The target is the cytotoxic translational repressor of a bacterial toxin-antitoxin stability system: MAAAPSRIRLDLNSPEFQDVFLTLQGDELRQAVTGLRRLRELDWNSLYRHTGFRWEAIEHLRAPNGARVYSLRLSQRIRAVAFREGDFLRLVSLHPDHDSAYEP

The starting design is a minibinder of 92 residues: GKEEARKYLEELFELLEEELSEEIAEEVLNMSPDDLKGYSPDLLLEFLLRKEEEIEEFGEDGPDVISVEELKEHFKKAMELKAKILKYLESQ

Predicted starting complex, target first:
Amino acid sequence: MAAAPSRIRLDLNSPEFQDVFLTLQGDELRQAVTGLRRLRELDWNSLYRHTGFRWEAIEHLRAPNGARVYSLRLSQRIRAVAFREGDFLRLVSLHPDHDSAYEP
Amino acid sequence: GKEEARKYLEELFELLEEELSEEIAEEVLNMSPDDLKGYSPDLLLEFLLRKEEEIEEFGEDGPDVISVEELKEHFKKAMELKAKILKYLESQ
Repeated sequence: MAAAPSRIRLDLNSPEFQDVFLTLQGDELRQAVTGLRRLRELDWNSLYRHTGFRWEAIEHLRAPNGARVYSLRLSQRIRAVAFREGDFLRLVSLHPDHDSAYEP
Repeated sequence: GKEEARKYLEELFELLEEELSEEIAEEVLNMSPDDLKGYSPDLLLEFLLRKEEEIEEFGEDGPDVISVEELKEHFKKAMELKAKILKYLESQ
């Protein structure tokens, strides 16, 4: 018997993430929501291999639990910063300006 | 307390155009804080996508279509209600 694939459970409760999400305008909002929906459709192995989301470690950042923190692309301009904890993908922050995702 | 958190949950489901059964209310109000964090994103994302698709298909002037600004207000209110429920669960 094969175990069911681990499904990604989104955690959108970070205040930093929400503050930026509420500033999104028009097409940015649609792009972010669409990207989040697509993340929910993946299991973890699919996310790790997904060329579109570009799951990449941010070496100088760590989550509160010591886990590696990663960037991912929700759209051409919108990046998210997140970490994995069990089956949760915990969204830390959202960056509609590409360059701000890499600031400390 | 619990009665207040239940009111917030009722408001959240009404805002997202979902029906709240007694069984679901009991389940949610007994969740761990982490379980709540993972529970509500499905409802919220489905609501946002459904409304965004209506705007795209019919325009903001379509019958029964809410505006982008109203959609943002719904999201803001939903997250505020969720935060209050989360605070209750964290106090347990």

The site spans the target's helical residues from Q18 to R40, the strand and loop from R9 to N13, and the strand residues F88 and R90. It mixes nonpolar side chains, including L10, L12, F21, L22, L29, V33 and L36, with the arginines R9, R30, R37, R40 and R90. The binder faces it with its third and fourth helices.

All structures and binding outcomes here come from computation, and none from experiment. Each variant is compared with the baseline, the best design so far, which at first is the starting design.

What does F75W do to predicted binding?

The binder's F75, on helix 4, rests against the target's F21 and L22. With tryptophan there, the variant is predicted to bind about as well as the baseline, so F75 stays. The larger ring keeps both contacts and reaches the target's L12, which suggests spare room but little reward for filling it.

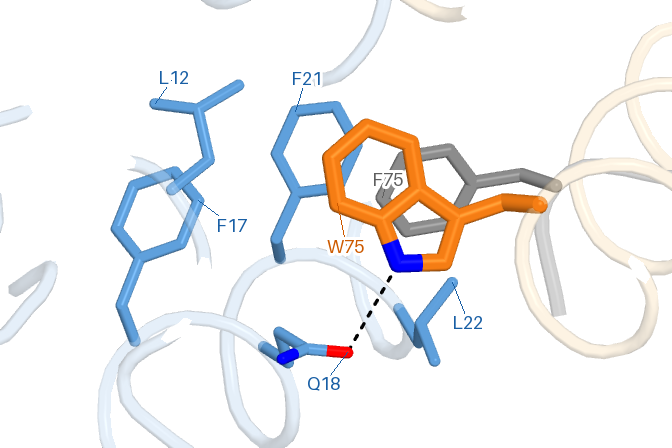
F75W beside the target's L12, F21 and L22, with the old side chain in gray, the new one in orange and target residues in blue. These views use one predicted model apiece and draw its polar contacts as dashes; only those that persist from model to model count as bonds in the text.

How does L71M compare?

L71, also on the binder's helix 4, only grazes the target's L29. Predicted binding is essentially unchanged, and leucine is retained. The longer, more flexible methionine makes fuller contact with L29, but apparently adds too little to matter.

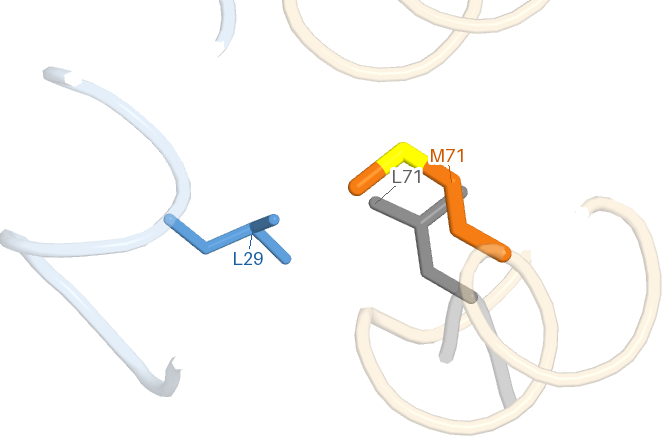
L71M with the target's L29.

What happens with F75N?

This change removes the binder's ring from the target's F21 and L22. The variant is predicted to bind worse and is set aside. It has no reliably modelled position on the target, so its contacts are unknown. Since tryptophan is tolerated here, asparagine is probably too small and polar to cover these nonpolar side chains.

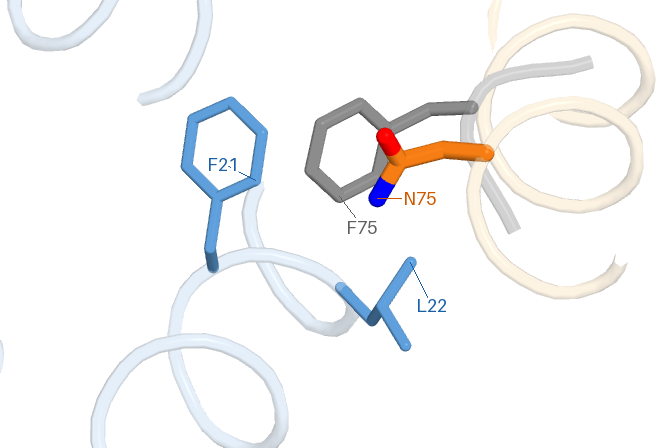
F75N with the target's F21 and L22.

What about L45R, on helix 3?

The binder's L45 lies against the target's L36 and R40. With arginine, the design is predicted to bind worse, so L45 stays. No dependable bound structure emerges. A likely reason is that the change puts a positive charge beside both a nonpolar leucine and another positive charge.

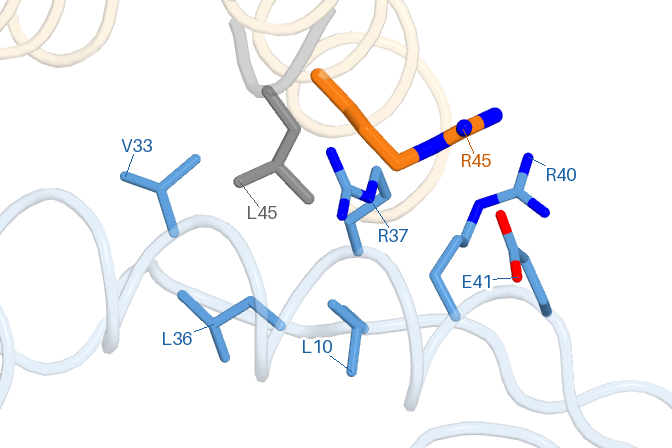
L45R among the target's L10, V33, L36, R37 and R40.

How does M79K fare?

The binder's M79, on helix 4, touches the target's Q18. The lysine variant is predicted to bind worse and is dropped, and its placement on the target is uncertain. Lysine is similar to methionine in length and flexibility, so the cost may lie in partly burying a charge.

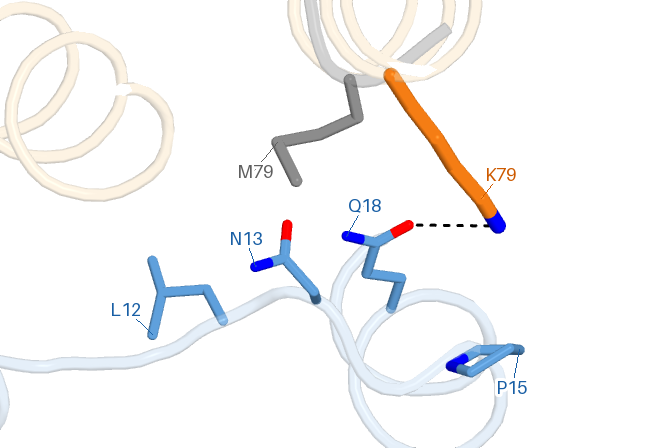
M79K near the target's L12, N13, P15 and Q18.

What is the effect of K37N?

K37, on the binder's helix 3, contacts the target's N13 and holds its positive charge near the target's R90. The variant is predicted to bind much as the baseline does and is not kept. Asparagine still touches N13 and removes the pairing of like charges, so relieving that repulsion seems insufficient by itself.

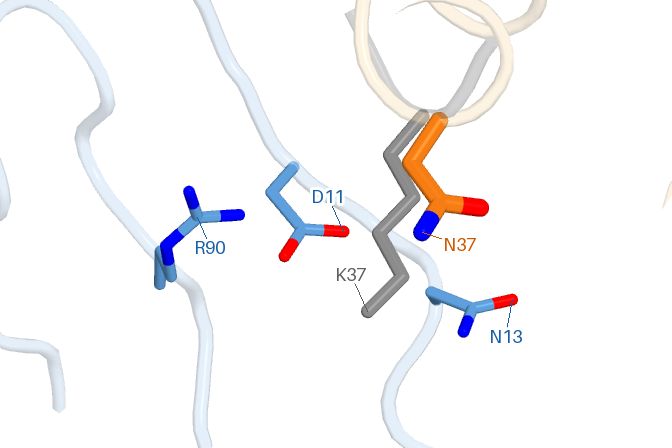
K37N with the target's D11, N13 and R90.

And D42Q?

The binder's D42, on helix 3, forms a salt bridge with the target's R40. Predicted binding holds level, and the baseline stands. Glutamine lies against R40 and hydrogen-bonds to it, which may make up for the lost charge pair.

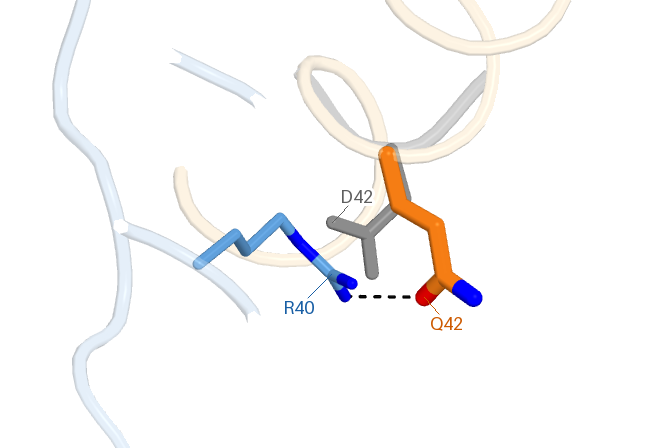
D42Q with the target's R40.

What does K72R do?

From helix 4, the binder's K72 hydrogen-bonds to the backbone of the target's L24. The arginine variant is predicted to bind about equally well, so lysine remains. Arginine bonds to the backbone of the target's L22 instead and leans on L22 and Q25, apparently an even trade.

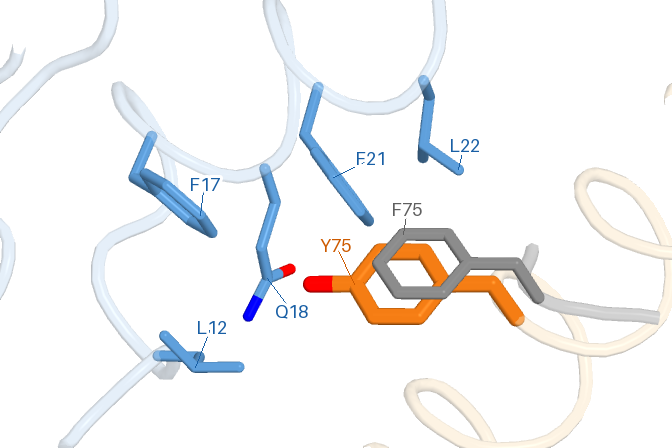
K72R beside the target's L22, L24 and Q25.

How does I55E compare?

I55, on the binder's helix 3, just brushes the target's R30. The change makes no appreciable difference to predicted binding and is not adopted. Although glutamate could in principle pair with arginine, it finds no lasting contact with the target. An opposite charge nearby does not guarantee a salt bridge.

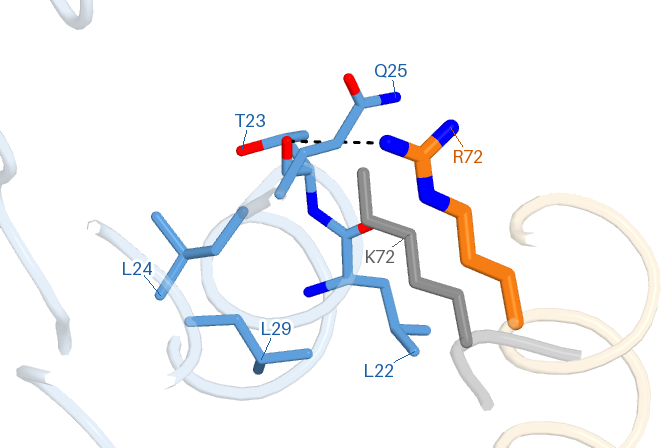
I55E with the target's R30.

What happens when K37T and L48M come together?

On the binder's helix 3, K37 touches the target's N13 close to R90, while L48 sits against the target's F21 and V33. This variant is predicted to bind far better and becomes the baseline, carrying both changes forward.

T37 hydrogen-bonds to N13 and fits against the target's D11 and F88. M48 keeps leucine's contacts and extends to the target's L29. Threonine offers both a hydroxyl and a methyl group to a mixed patch, and methionine can bend to follow a nonpolar surface. Either or both could explain the gain, though the level result for K37N suggests that more than charge removal is involved.

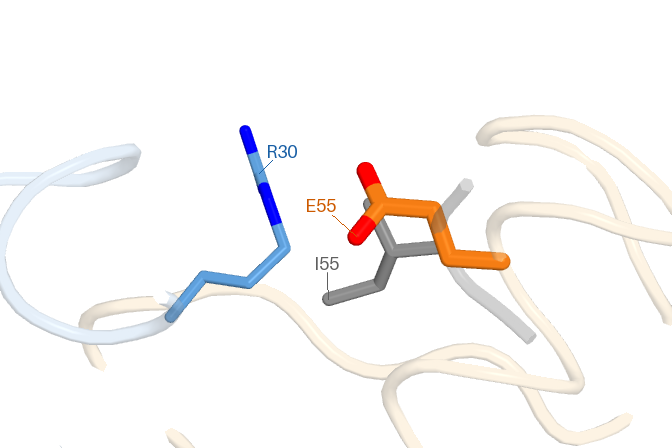
I55E, from the preceding variant, with the target's R30.



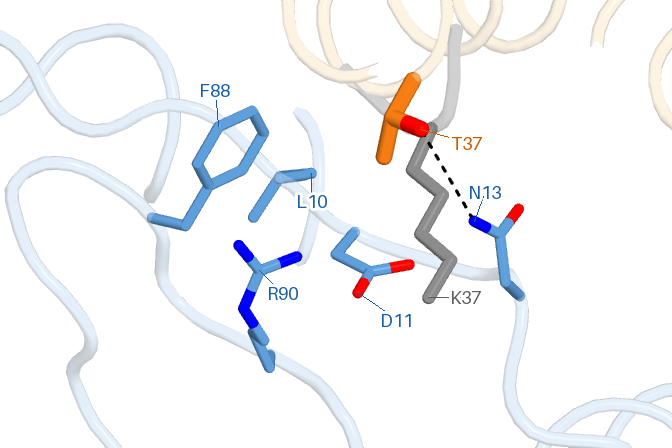
K37T among the target's D11, N13, F88 and R90.

What does E52F do on this baseline?

The binder's E52, on helix 3, lies alongside the target's R30 without forming a salt bridge. With phenylalanine, the design is predicted to bind far better, and F52 joins the baseline. The ring contacts both R30 and the target's L29. It probably suits the spot because it covers the leucine and can also lie against arginine's carbon chain or flat charged group.

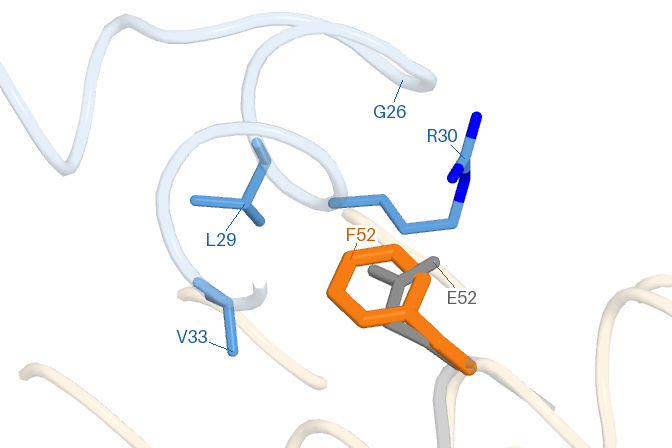
E52F with the target's G26, L29, R30 and V33.

How does L49G fare?

The binder's L49, on helix 3, meets the target's V33 and R37. Predicted binding stays about the same, and leucine is kept. Glycine makes only faint contact with those residues, and the salt bridge from the binder's E56 to the target's R30 disappears too. The contacts do not explain why these losses cost so little.

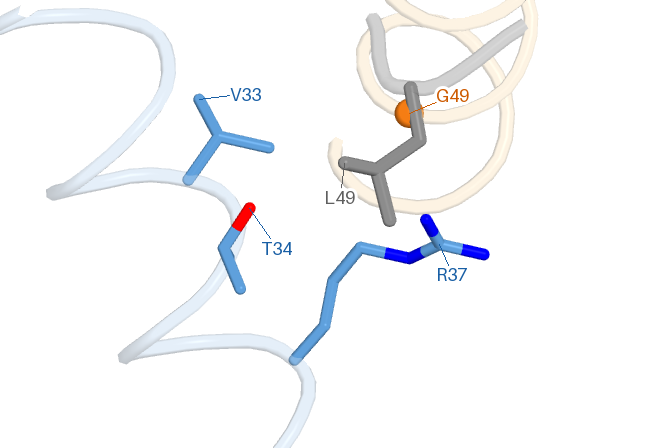
L49G beside the target's V33, T34 and R37.

What about E56L with F75Y?

In the baseline, the binder's E56, on helix 3, pairs with the target's R30, and F75 touches the target's Q18, F21 and L22. The variant is predicted to bind worse, so neither change is kept. L56 has no stable partner, Y75 retains only F21 and L22, and the binder's M79 loses contact with the target's L12. Because L49G loses the E56 bridge without a clear penalty, suspicion leans toward tyrosine's hydroxyl, though it is not tested alone.

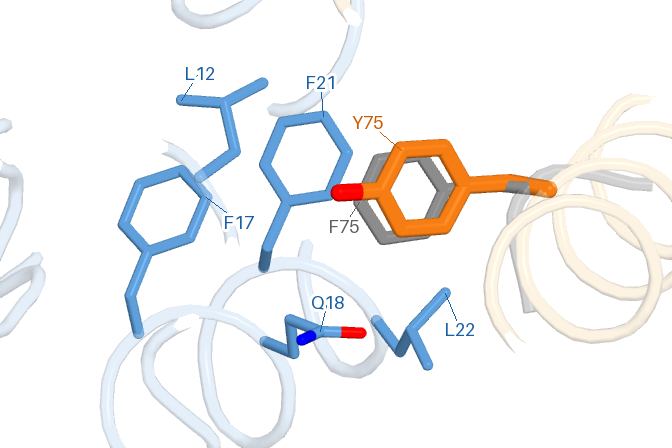
F75Y among the target's L12, Q18, F21 and L22.

How do D34P and F52S act together?

The binder's D34 touches the target's F88 and forms a salt bridge with R90, while F52 covers the target's L29 and R30. This variant is predicted to bind far worse and is discarded. P34 scarcely reaches F88, S52 only skims R30, and the binder's E46 loses its bridge to the target's R37. Losing both charge pairing and nonpolar coverage plausibly explains the drop, but the share of each is unknown.

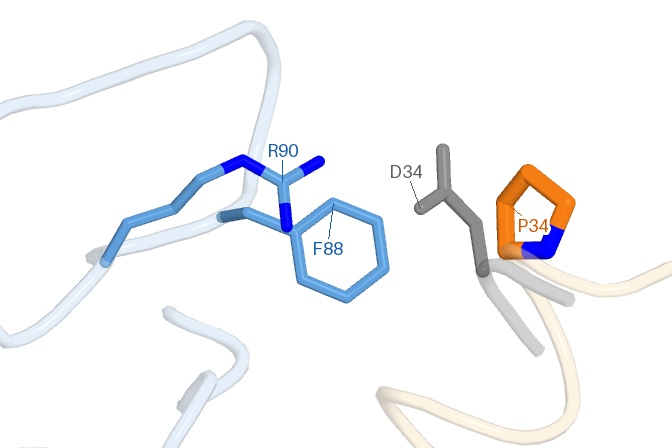
D34P with the target's F88 and R90.

And D34T with F52M?

These changes replace the same binder residues: the aspartate at the target's F88 and R90, and the ring at its L29 and R30. The design is predicted to bind far worse, leaving the baseline as it is. T34 still touches F88 but has no salt bridge, while M52 keeps the ring's partners and adds the target's V33. The missing R90 bridge is the most visible loss, although methionine may also be a poor substitute for a flat ring.

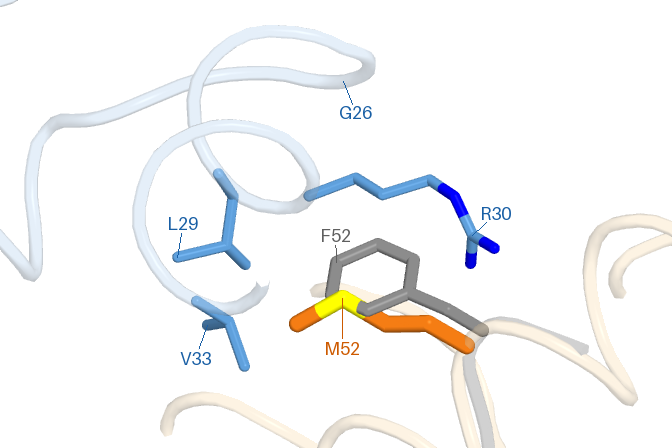
F52M with the target's G26, L29, R30 and V33.

What is the effect of E46D?

The binder's E46, on helix 3, lies along the target's R37 and forms a salt bridge with it. The variant is predicted to bind about as well, and E46 stays. The shorter aspartate gives up the packing but preserves the bridge, suggesting that the extra length matters little.

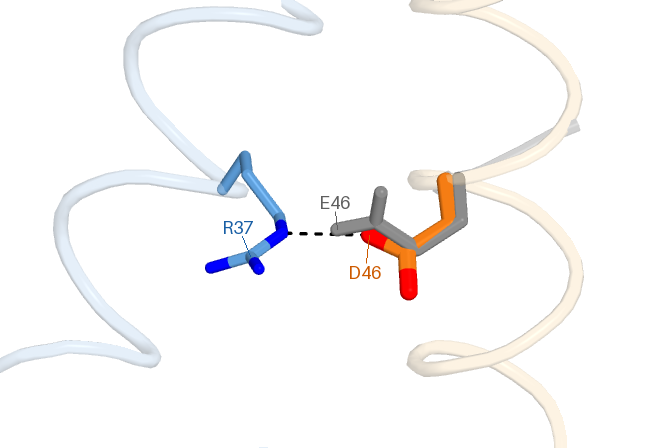
E46D with the target's R37.

What happens with E46I and F52M?

The binder's E46 pairs with the target's R37, and F52 rests on the target's L29 and R30. The combination is predicted to bind worse and is not kept. I46 touches R37 without a salt bridge, the binder's L45 gains contact with R37, and M52 meets the target's L29, R30 and V33. The added contacts apparently fail to offset the loss of the charge, the ring or both. Both F52M variants also remove an acid, so methionine's own effect remains unresolved.

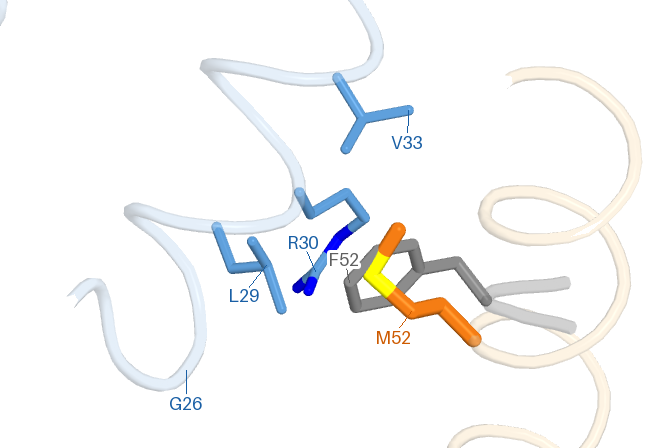
F52M beside the target's L29, R30 and V33.

How does P41T compare?

The binder's P41, on helix 3, sits against the target's L10 and L12. The threonine variant is predicted to bind better and becomes the baseline. T41 touches the same leucines, so the contacts do not account for the gain. Replacing proline restores a backbone NH and may let the helix settle more comfortably.

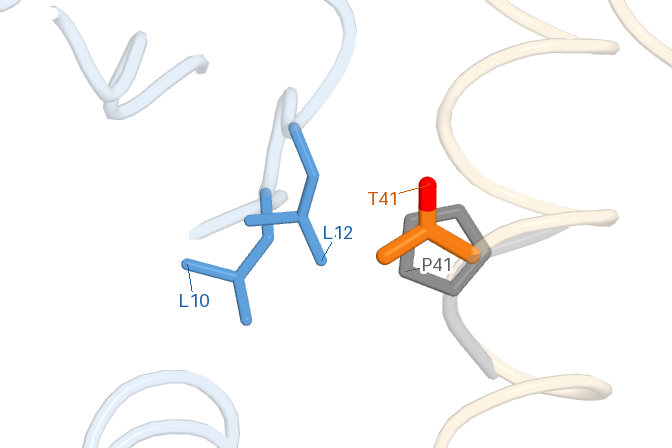
P41T with the target's L10 and L12.

The best design overall carries K37T, P41T, L48M and E52F. It has a confidently modelled interface and is predicted to bind far better than the starting design.

Its sequence is: GKEEARKYLEELFELLEEELSEEIAEEVLNMSPDDLTGYSTDLLLEFMLRKFEEIEEFGEDGPDVISVEELKEHFKKAMELKAKILKYLESQ

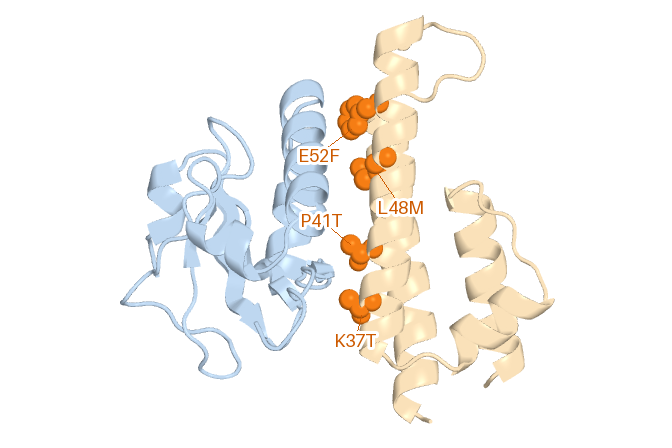
The whole final complex, with the target in pale blue, the binder in pale orange and the side chains that differ from the start as orange spheres.

What, then, does this target want from a binder?

The predictions favor nonpolar side chains over the target's helical surface: the binder's L45 at L36, M48 at F21 and V33, F52 at L29 and R30, F75 at F21 and L22, and M79 at L12 and Q18. Phenylalanine at binder position 52 gives the clearest gain from a single change, while position 75 accepts phenylalanine or tryptophan. Threonine is favored at 41, against the target's L10 and L12, and, in combination with M48, at 37, where it hydrogen-bonds to the target's N13.

Around this core, the favored design sets acids against the target's arginines: D34 at R90, D35 at R9, D42 and E46 at R40 (E46 pairs with R37 in the preceding baseline), and E56 at R30. Every variant lacking D34 is predicted to bind worse, though each carries a second change. Binder position 42 tolerates glutamine and 46 tolerates aspartate, and the changes tried at 49, 55, 71 and 72 make little difference.

The predictions argue against a positive charge at binder positions 45 and 79 and against asparagine at 75. Less firmly, because the evidence comes from paired changes, they also disfavor tyrosine at 75, serine or methionine in place of F52, and giving up the acids at 34 and 46.